# Fitting a nanobody to an LCCL domain

The surface this nanobody covers combines strand residues, including a tryptophan, an arginine and a glutamate, with loops that carry hydrophobic and acidic side chains. It belongs to the target, the LCCL domain of mouse cysteine-rich secretory protein LCCL domain-containing 1. All structures and binding effects here are computed; none are measured.

Target sequence: MSQIVSCEVRLRDQCKGTTCNRYECPAGCLDSKAKVIGSVHYEMQSSICRAAIHYGIIDNEGGWVDVTRQGRKHYFIKSNRNGIQTIGKYHSANSF

Starting nanobody: EVQLVESGGGLVQPGGSLTLSCAASGFAVSSYIMAWYRQAPGKKRELVAGISRLGNTDYDDSVKGRFTISRDNAKNSVYLQMNSLRAEDTAVYYCARRRIDPSGRRINVWGQGTLVTVSS

Predicted starting complex, target first:
Amino acid sequence: MSQIVSCEVRLRDQCKGTTCNRYECPAGCLDSKAKVIGSVHYEMQSSICRAAIHYGIIDNEGGWVDVTRQGRKHYFIKSNRNGIQTIGKYHSANSF
Amino acid sequence: EVQLVESGGGLVQPGGSLTLSCAASGFAVSSYIMAWYRQAPGKKRELVAGISRLGNTDYDDSVKGRFTISRDNAKNSVYLQMNSLRAEDTAVYYCARRRIDPSGRRINVWGQGTLVTVSS
């Protein structure tokens, strides 16, 4: 069963193990200011729902999101996709 | 006026099948997340299945593999195909236009429900 989250919830706060919950994202997350770090692979401090919009698995009306942790990445490339501008990070951090 | 009308409930034997229908008016089902919930006597109303605008779905673990949610945009309707029915599936089934506001609060629109009874 999925866990409802707000637009500001970061994966870091919701997923401590290697397998994360299935999340349900609300409508309206394009209007949130919550940060997203990376593209395709996102740093764990990123908003779950805004990263999901950026990746393209949901739109601004929300929906269900499966998250799989991807381990450490050495850098995170910024981009603008689906109405979300992300932040770059150029040193190692955990990702999803 | 936004309205959801469920139909297709009834009495069925264990192992049987039913198809529930939800006819929507006042909005397009293609524009919203649609869901089926159920409520057994003395229990909380629980999500059974949902389908998002982009077509991704979610199922309660107890119905996964047996129930299928679908949407027909031309008929402005949502369906729940229920197979391999069990006694514990007995409940009133509600169609919902599911909406969660940005703070995480659920603000659904509900139908009136249709009763499904699974009994020998």

At the start, the binder's I33, in CDR1, rests on target W64. In CDR2, R53 forms a salt bridge with target D59, L54 lies against target I58, and D58 pairs with target R22. In CDR3, R98 and R99 pair with target E24 and E61, while I100 sits among target I4, E24 and P26. Each variant is built on the running best, initially this design, and compared with it.

## CDR2 and the acidic loop

Binding-wise, the L54→N + D58→L + I100→H variant is predicted to be impaired. It has no reliable pose, so its new contacts are unknown. The mutations make the hydrophobic positions 54 and 100 polar and remove the charge that pairs with target R22. Any of these could contribute.

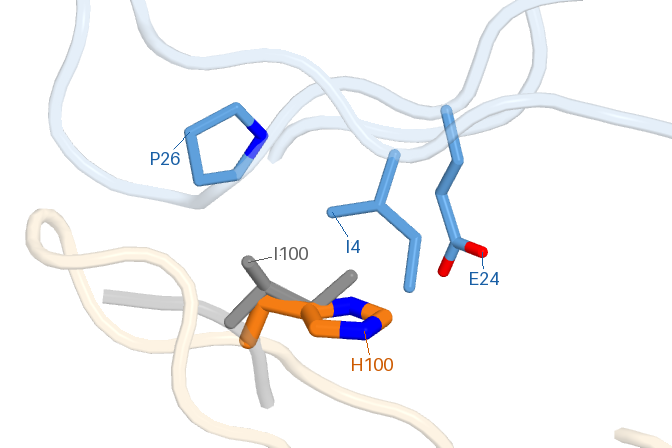
I100→H beside target I4, E24 and P26, with the old side chain gray, the new one orange and target residues blue. In every panel, a dashed line is a polar contact in that particular model; only those that persist from model to model count as bonds in the text.

A single change is made to the binder: R53→V. The predicted outcome for binding is a decline. Valine cannot reproduce the arginine's salt bridge with target D59, which may matter in this background, but the complex is too uncertain to show what it does instead.

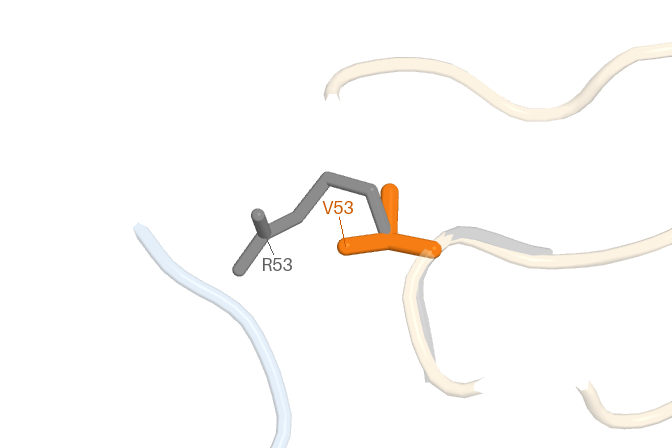
R53→V, with the old binder overlaid on the new pose and no target residue near enough to draw.

Introduced together, R53→V + R106→V + I107→L give a computed affinity that is greatly improved, and this becomes the running best. V53 lies against target D59 and E61 in place of the salt bridge. In CDR3, R106 and I107 had no stable target contact; V106 now grazes target I4, and L107 still has none. Binder R99 gains contact with target A27, while R98 loses its packing against target E24.

Since V53 alone is unfavorable, the gain appears to need one or both CDR3 mutations, perhaps through an effect on loop shape. A mutation that fails alone can still belong to a successful combination.

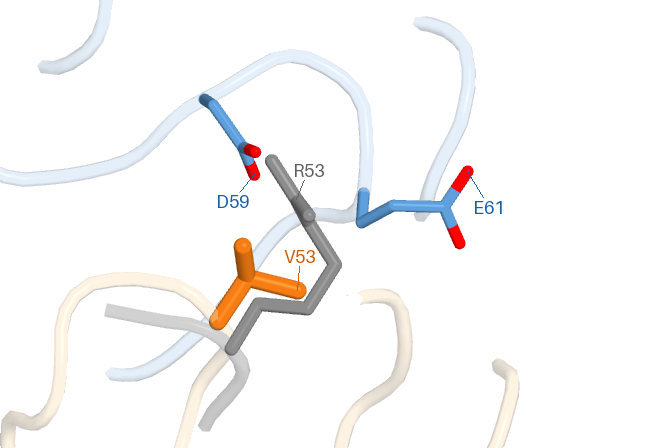
R53→V beside target D59 and E61.

## The strand face and its neighboring loops

The predicted affinity conferred by I33→T + Y59→M + R98→H trails that of the running best by a wide margin. No dependable pose emerges. Threonine offers less hydrophobic surface where I33 meets target G62 and W64, and histidine, shorter and mostly neutral, is a poor substitute in R98's salt bridge with target E24. Y59 only brushes target M1, though its role cannot be excluded.

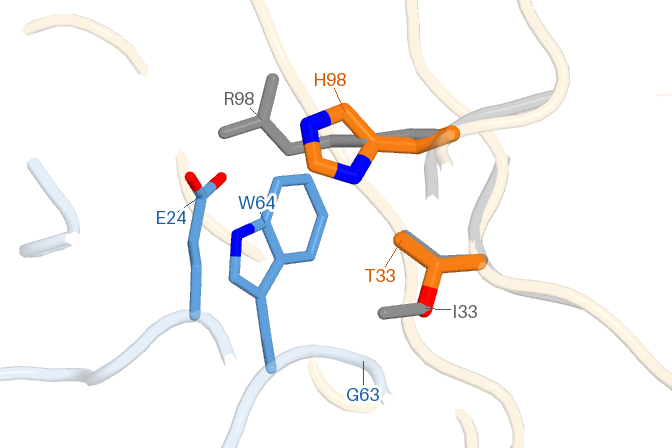
I33→T + R98→H near target E24, G63 and W64, with the old binder overlaid on the new pose.

In modelled binding, the A28→T + V53→R + V106→L variant is severely impaired. Position 28 has no stable contact either way, and L106 loses the light touch on target I4. R53 merely skims target I57, I58 and D59, while its neighbor L54 comes away from target I57 and I58. New CDR1 contacts with target E24, E61 and G63 suggest that the binder has shifted at CDR2's expense.

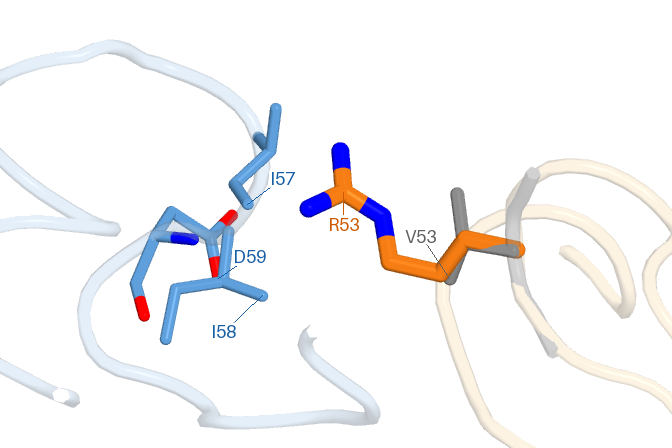
V53→R near target I57, I58 and D59, with the old binder overlaid on the new pose.

The binder next receives V53→R + D101→N + V106→A, and predicted binding declines. R53 does form the salt bridge with target D59, and N101 grazes target P26 and A27 as the aspartate did. However, position 106 loses touch with target I4, L54 with target I57, and binder L47 and D60 with target M1. The added charge pair apparently does not repay these losses.

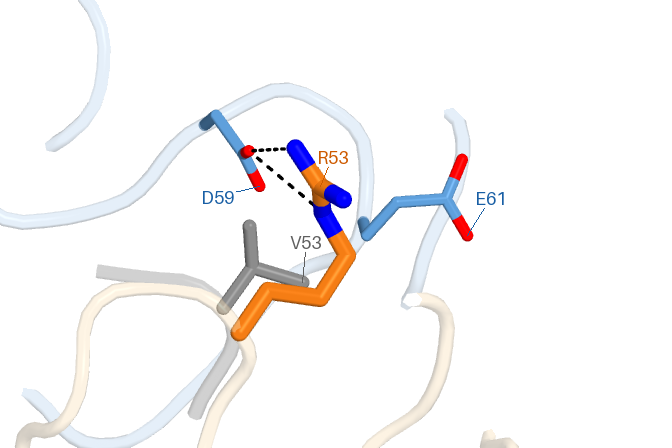
V53→R beside target D59 and E61.

Introduced into the binder, S52→L + N56→L + I100→F give an expected affinity that is badly compromised. In the running best, S52 sits against target W64, N56 hydrogen-bonds to the backbone of target I57 and W64, and I100 fits against target I4, E24 and P26. All the replacements are bulkier, so crowding is plausible, though there is no trustworthy pose to confirm it.

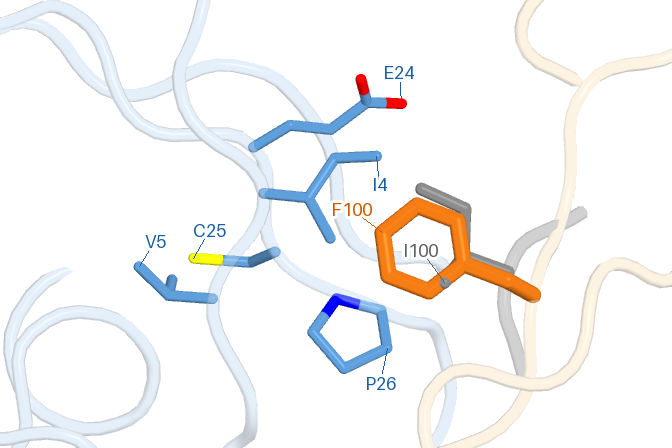
I100→F among target I4, V5, E24, C25 and P26.

The computed affinity conferred by V53→R + N56→S + V106→A trails that of the running best. R53 pairs with target D59 and bonds to the backbone of target I57, but L54 loses its hold on that loop. S56 lacks the asparagine's backbone hydrogen bonds, and A106 no longer reaches target I4. Each return of R53 coincides with lost L54 packing, suggesting that the long side chain displaces its neighbor. Each also changes position 106, so the cause stays open.

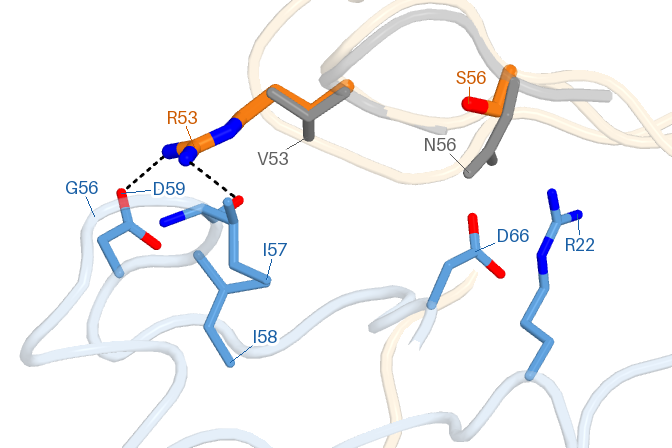
V53→R + N56→S near target R22, I57, I58, D59 and D66, with the old binder overlaid on the new pose.

Binding-wise, the I51→L + V53→Y + L54→N variant is predicted to be slightly impaired. Position 51 stays in faint contact with target W64. Y53 adds hydrogen bonds to target D59 and G62, and N54 trades leucine's packing for a bond to the backbone of target I57, while N56 loses its bonds to the target backbone. New hydrogen bonds may bring little net benefit, because polar groups must give up water to form them.

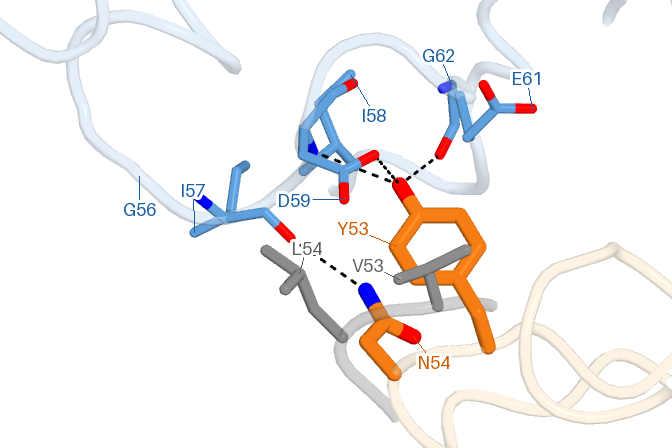
V53→Y + L54→N against target G56, I57, I58, D59, E61 and G62.

## CDR3 contacts and the base of CDR2

One change is made to the binder: I100→V. The predicted outcome for binding is an improvement, and the variant becomes the running best. Valine keeps the packing against target I4 and P26 and the backbone-to-backbone hydrogen bond with target A27. It gives up contact with target E24, and R99's salt bridge with target E61 also disappears.

A small branched side chain may simply fit better here, without pressing a nonpolar group against the glutamate. That reading agrees with the poorer results for histidine and phenylalanine, although those came with other mutations.

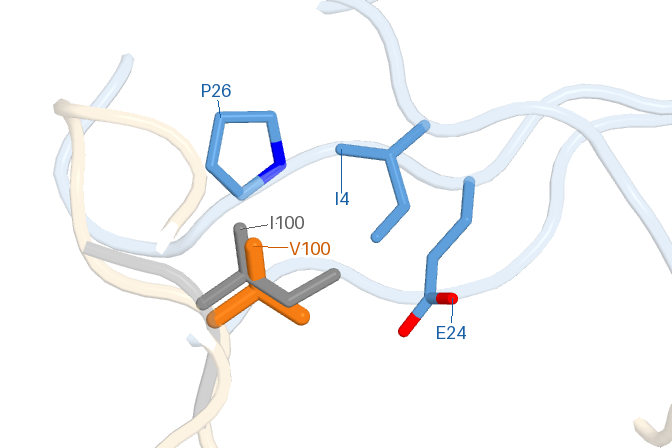
I100→V beside target I4, E24 and P26.

On its own, I51→L gives a modelled affinity that is essentially conserved, and it is not carried forward. Either isomer only grazes target W64. Binder N56 loses its hydrogen bond to the backbone of target W64 at no evident cost, a hint that this bond contributes little.

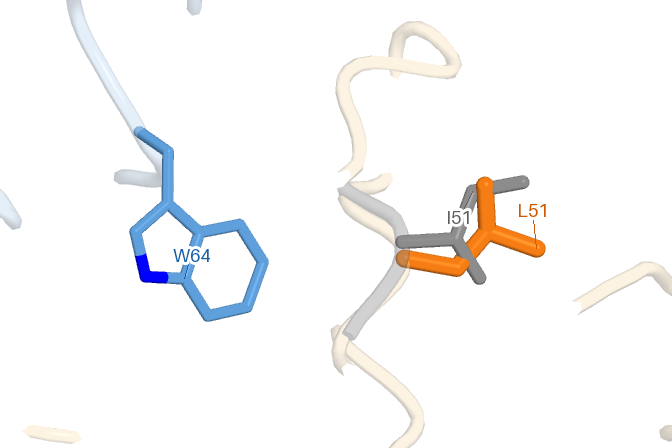
I51→L beside target W64.

The expected affinity conferred by R99→I falls far below that of the running best. The variant cannot be placed reliably, and R99's contact in the running best, with target A27, does not explain so large a loss. Its positive charge may help it complement an acidic surface, or it may support the shape of CDR3.

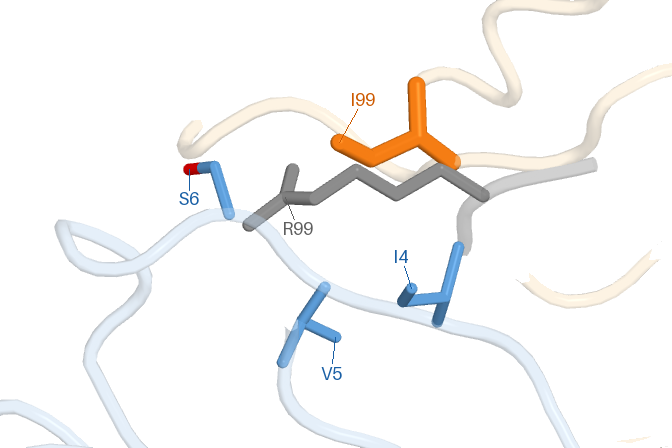
R99→I near target I4, V5 and S6, with the old binder overlaid on the new pose.

## Around target W64 and R22

In predicted binding, the Y32→H + N56→A + D101→E variant is slightly improved, and it becomes the running best. Position 32 has no stable contact before or after. A56 only brushes target W64 where asparagine made a hydrogen bond, and E101 remains at the rim by target P26. R99 regains its salt bridge with target E61, which might account for the small gain, but no single mutation can be credited.

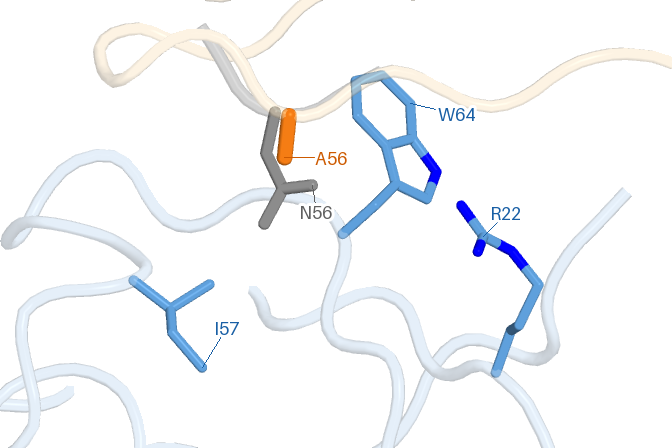
N56→A near target R22, I57 and W64.

The binder is then given S52→A. The computed outcome for binding is little or no change, so serine stays. Alanine rests on target W64 as serine does, although R98 loses its contact with that tryptophan. The hydroxyl appears dispensable; given the earlier variant with leucine here, small size may matter more.

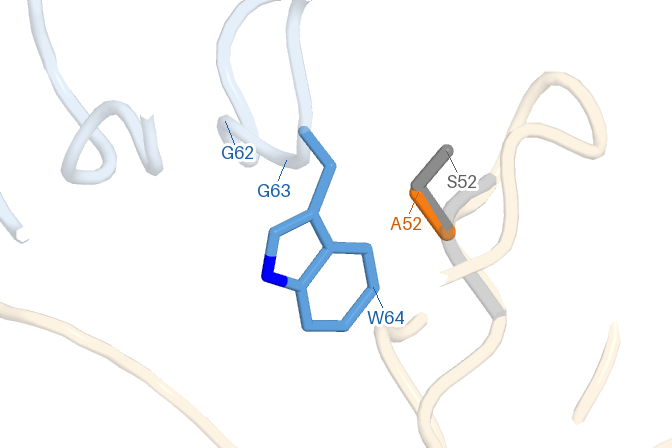
S52→A beside target G62, G63 and W64.

Introduced into the binder, A56→L + D58→W + E101→M give a predicted affinity that is compromised. L56 reaches target I57, and M101 stays peripheral. W58 lies against target S2, R22 and W64 and keeps a hydrogen bond to target S2, but the aspartate's salt bridge with target R22 and its bond to the backbone of target S2 are gone. Positions 47 and 58 also lose target M1. Extra hydrophobic bulk seems a poor exchange for that polar network.

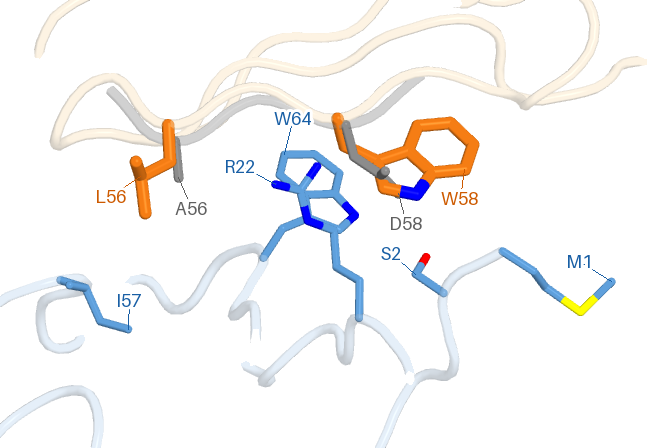
A56→L + D58→W among target M1, S2, R22, I57 and W64.

The modelled affinity conferred by I33→Y + V53→H + V106→W trails that of the running best by a long way. Rings replace compact aliphatic side chains that face target W64, the acidic loop and target I4, respectively. They may not fit, but without a credible pose no clash can be located. Tyrosine at 53 appeared in a variant with only a slight loss, so size there is unlikely to be the whole explanation.

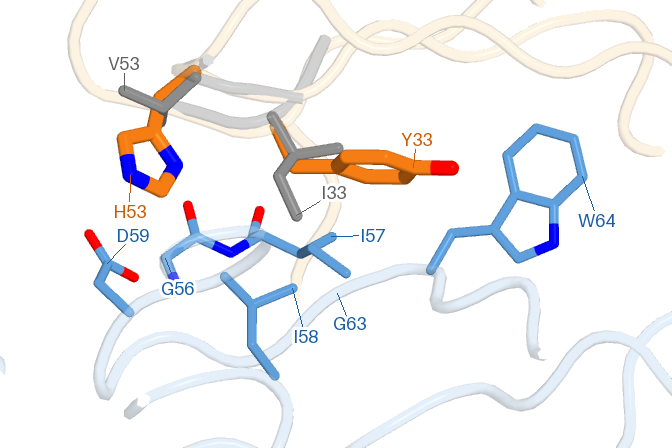
I33→Y + V53→H near target I57, I58, D59, G63 and W64, with the old binder overlaid on the new pose.

Binding-wise, the S52→A + V53→T + A56→S variant is predicted to be about unchanged, and it is not kept. A52 still meets target W64. T53, close to valine in shape, keeps contact with target E61 and hydrogen-bonds to target D59, while S56 bonds to the backbone of target W64. These positions seem to accept small side chains, polar or not.

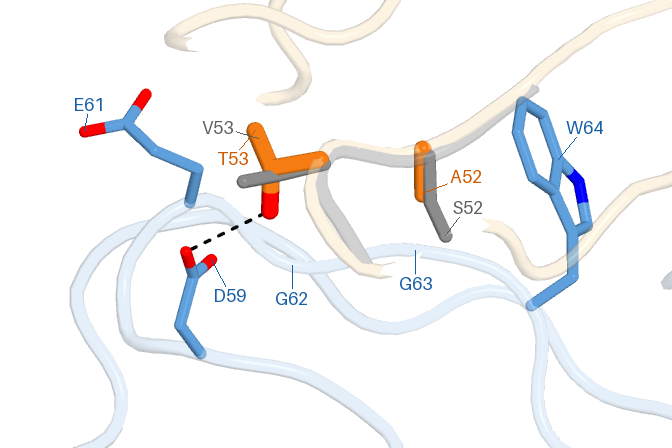
S52→A + V53→T near target D59, E61, G62, G63 and W64.

The binder receives L54→I + T57→Y + R98→H, and the predicted outcome is a steep decline in binding. I54 only skims target I57, where leucine lay against target I57 and I58, and V53 loses target D59 and E61. Y57 preserves the backbone hydrogen bond to target R22. H98 replaces the salt bridge to target E24 with a hydrogen bond and loses target W64. Both variants containing H98 fare very poorly, which points to the arginine's value without isolating it.

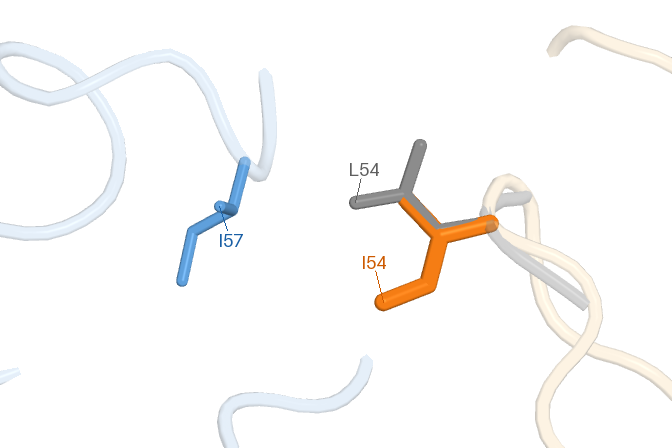
L54→I beside target I57, with the old binder overlaid on the new pose.

## The whole interface

The best design of the series carries Y32→H + R53→V + N56→A + I100→V + D101→E + R106→V + I107→L. Its predicted binding is far better than that of the start, and its interface is modelled with confidence.

Final nanobody: EVQLVESGGGLVQPGGSLTLSCAASGFAVSSHIMAWYRQAPGKKRELVAGISVLGATDYDDSVKGRFTISRDNAKNSVYLQMNSLRAEDTAVYYCARRRVEPSGRVLNVWGQGTLVTVSS

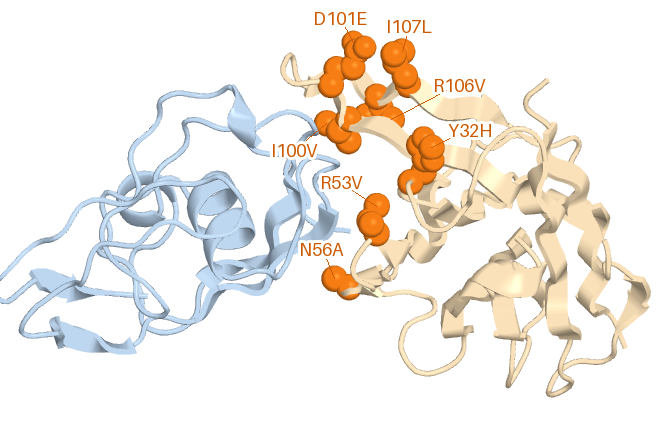
The final complex, with the target pale blue, the binder pale orange and side chains that differ from the start as orange spheres.

The predictions favor a binder that surrounds target W64 with modestly sized side chains, I33 and serine or alanine at 52, and complements the nearby charges: D58 for target R22, R98 for target E24 and R99 for target E61. Of these charged positions, only 99 is tested alone. Hydrophobic contact comes from L54 on target I57 and I58, and from position 100 on target I4 and P26, where valine is preferred to isoleucine.

They also favor valine or threonine at 53 in the company of V106 and L107, and accept alanine or serine at 56. They weigh against removing the charges at 58, 98 and 99, and against combinations that put bulky side chains at 33, 52 or 100. An extra salt bridge or hydrogen bond to the target's acidic loop brings no predicted gain in variants where L54 loses its packing.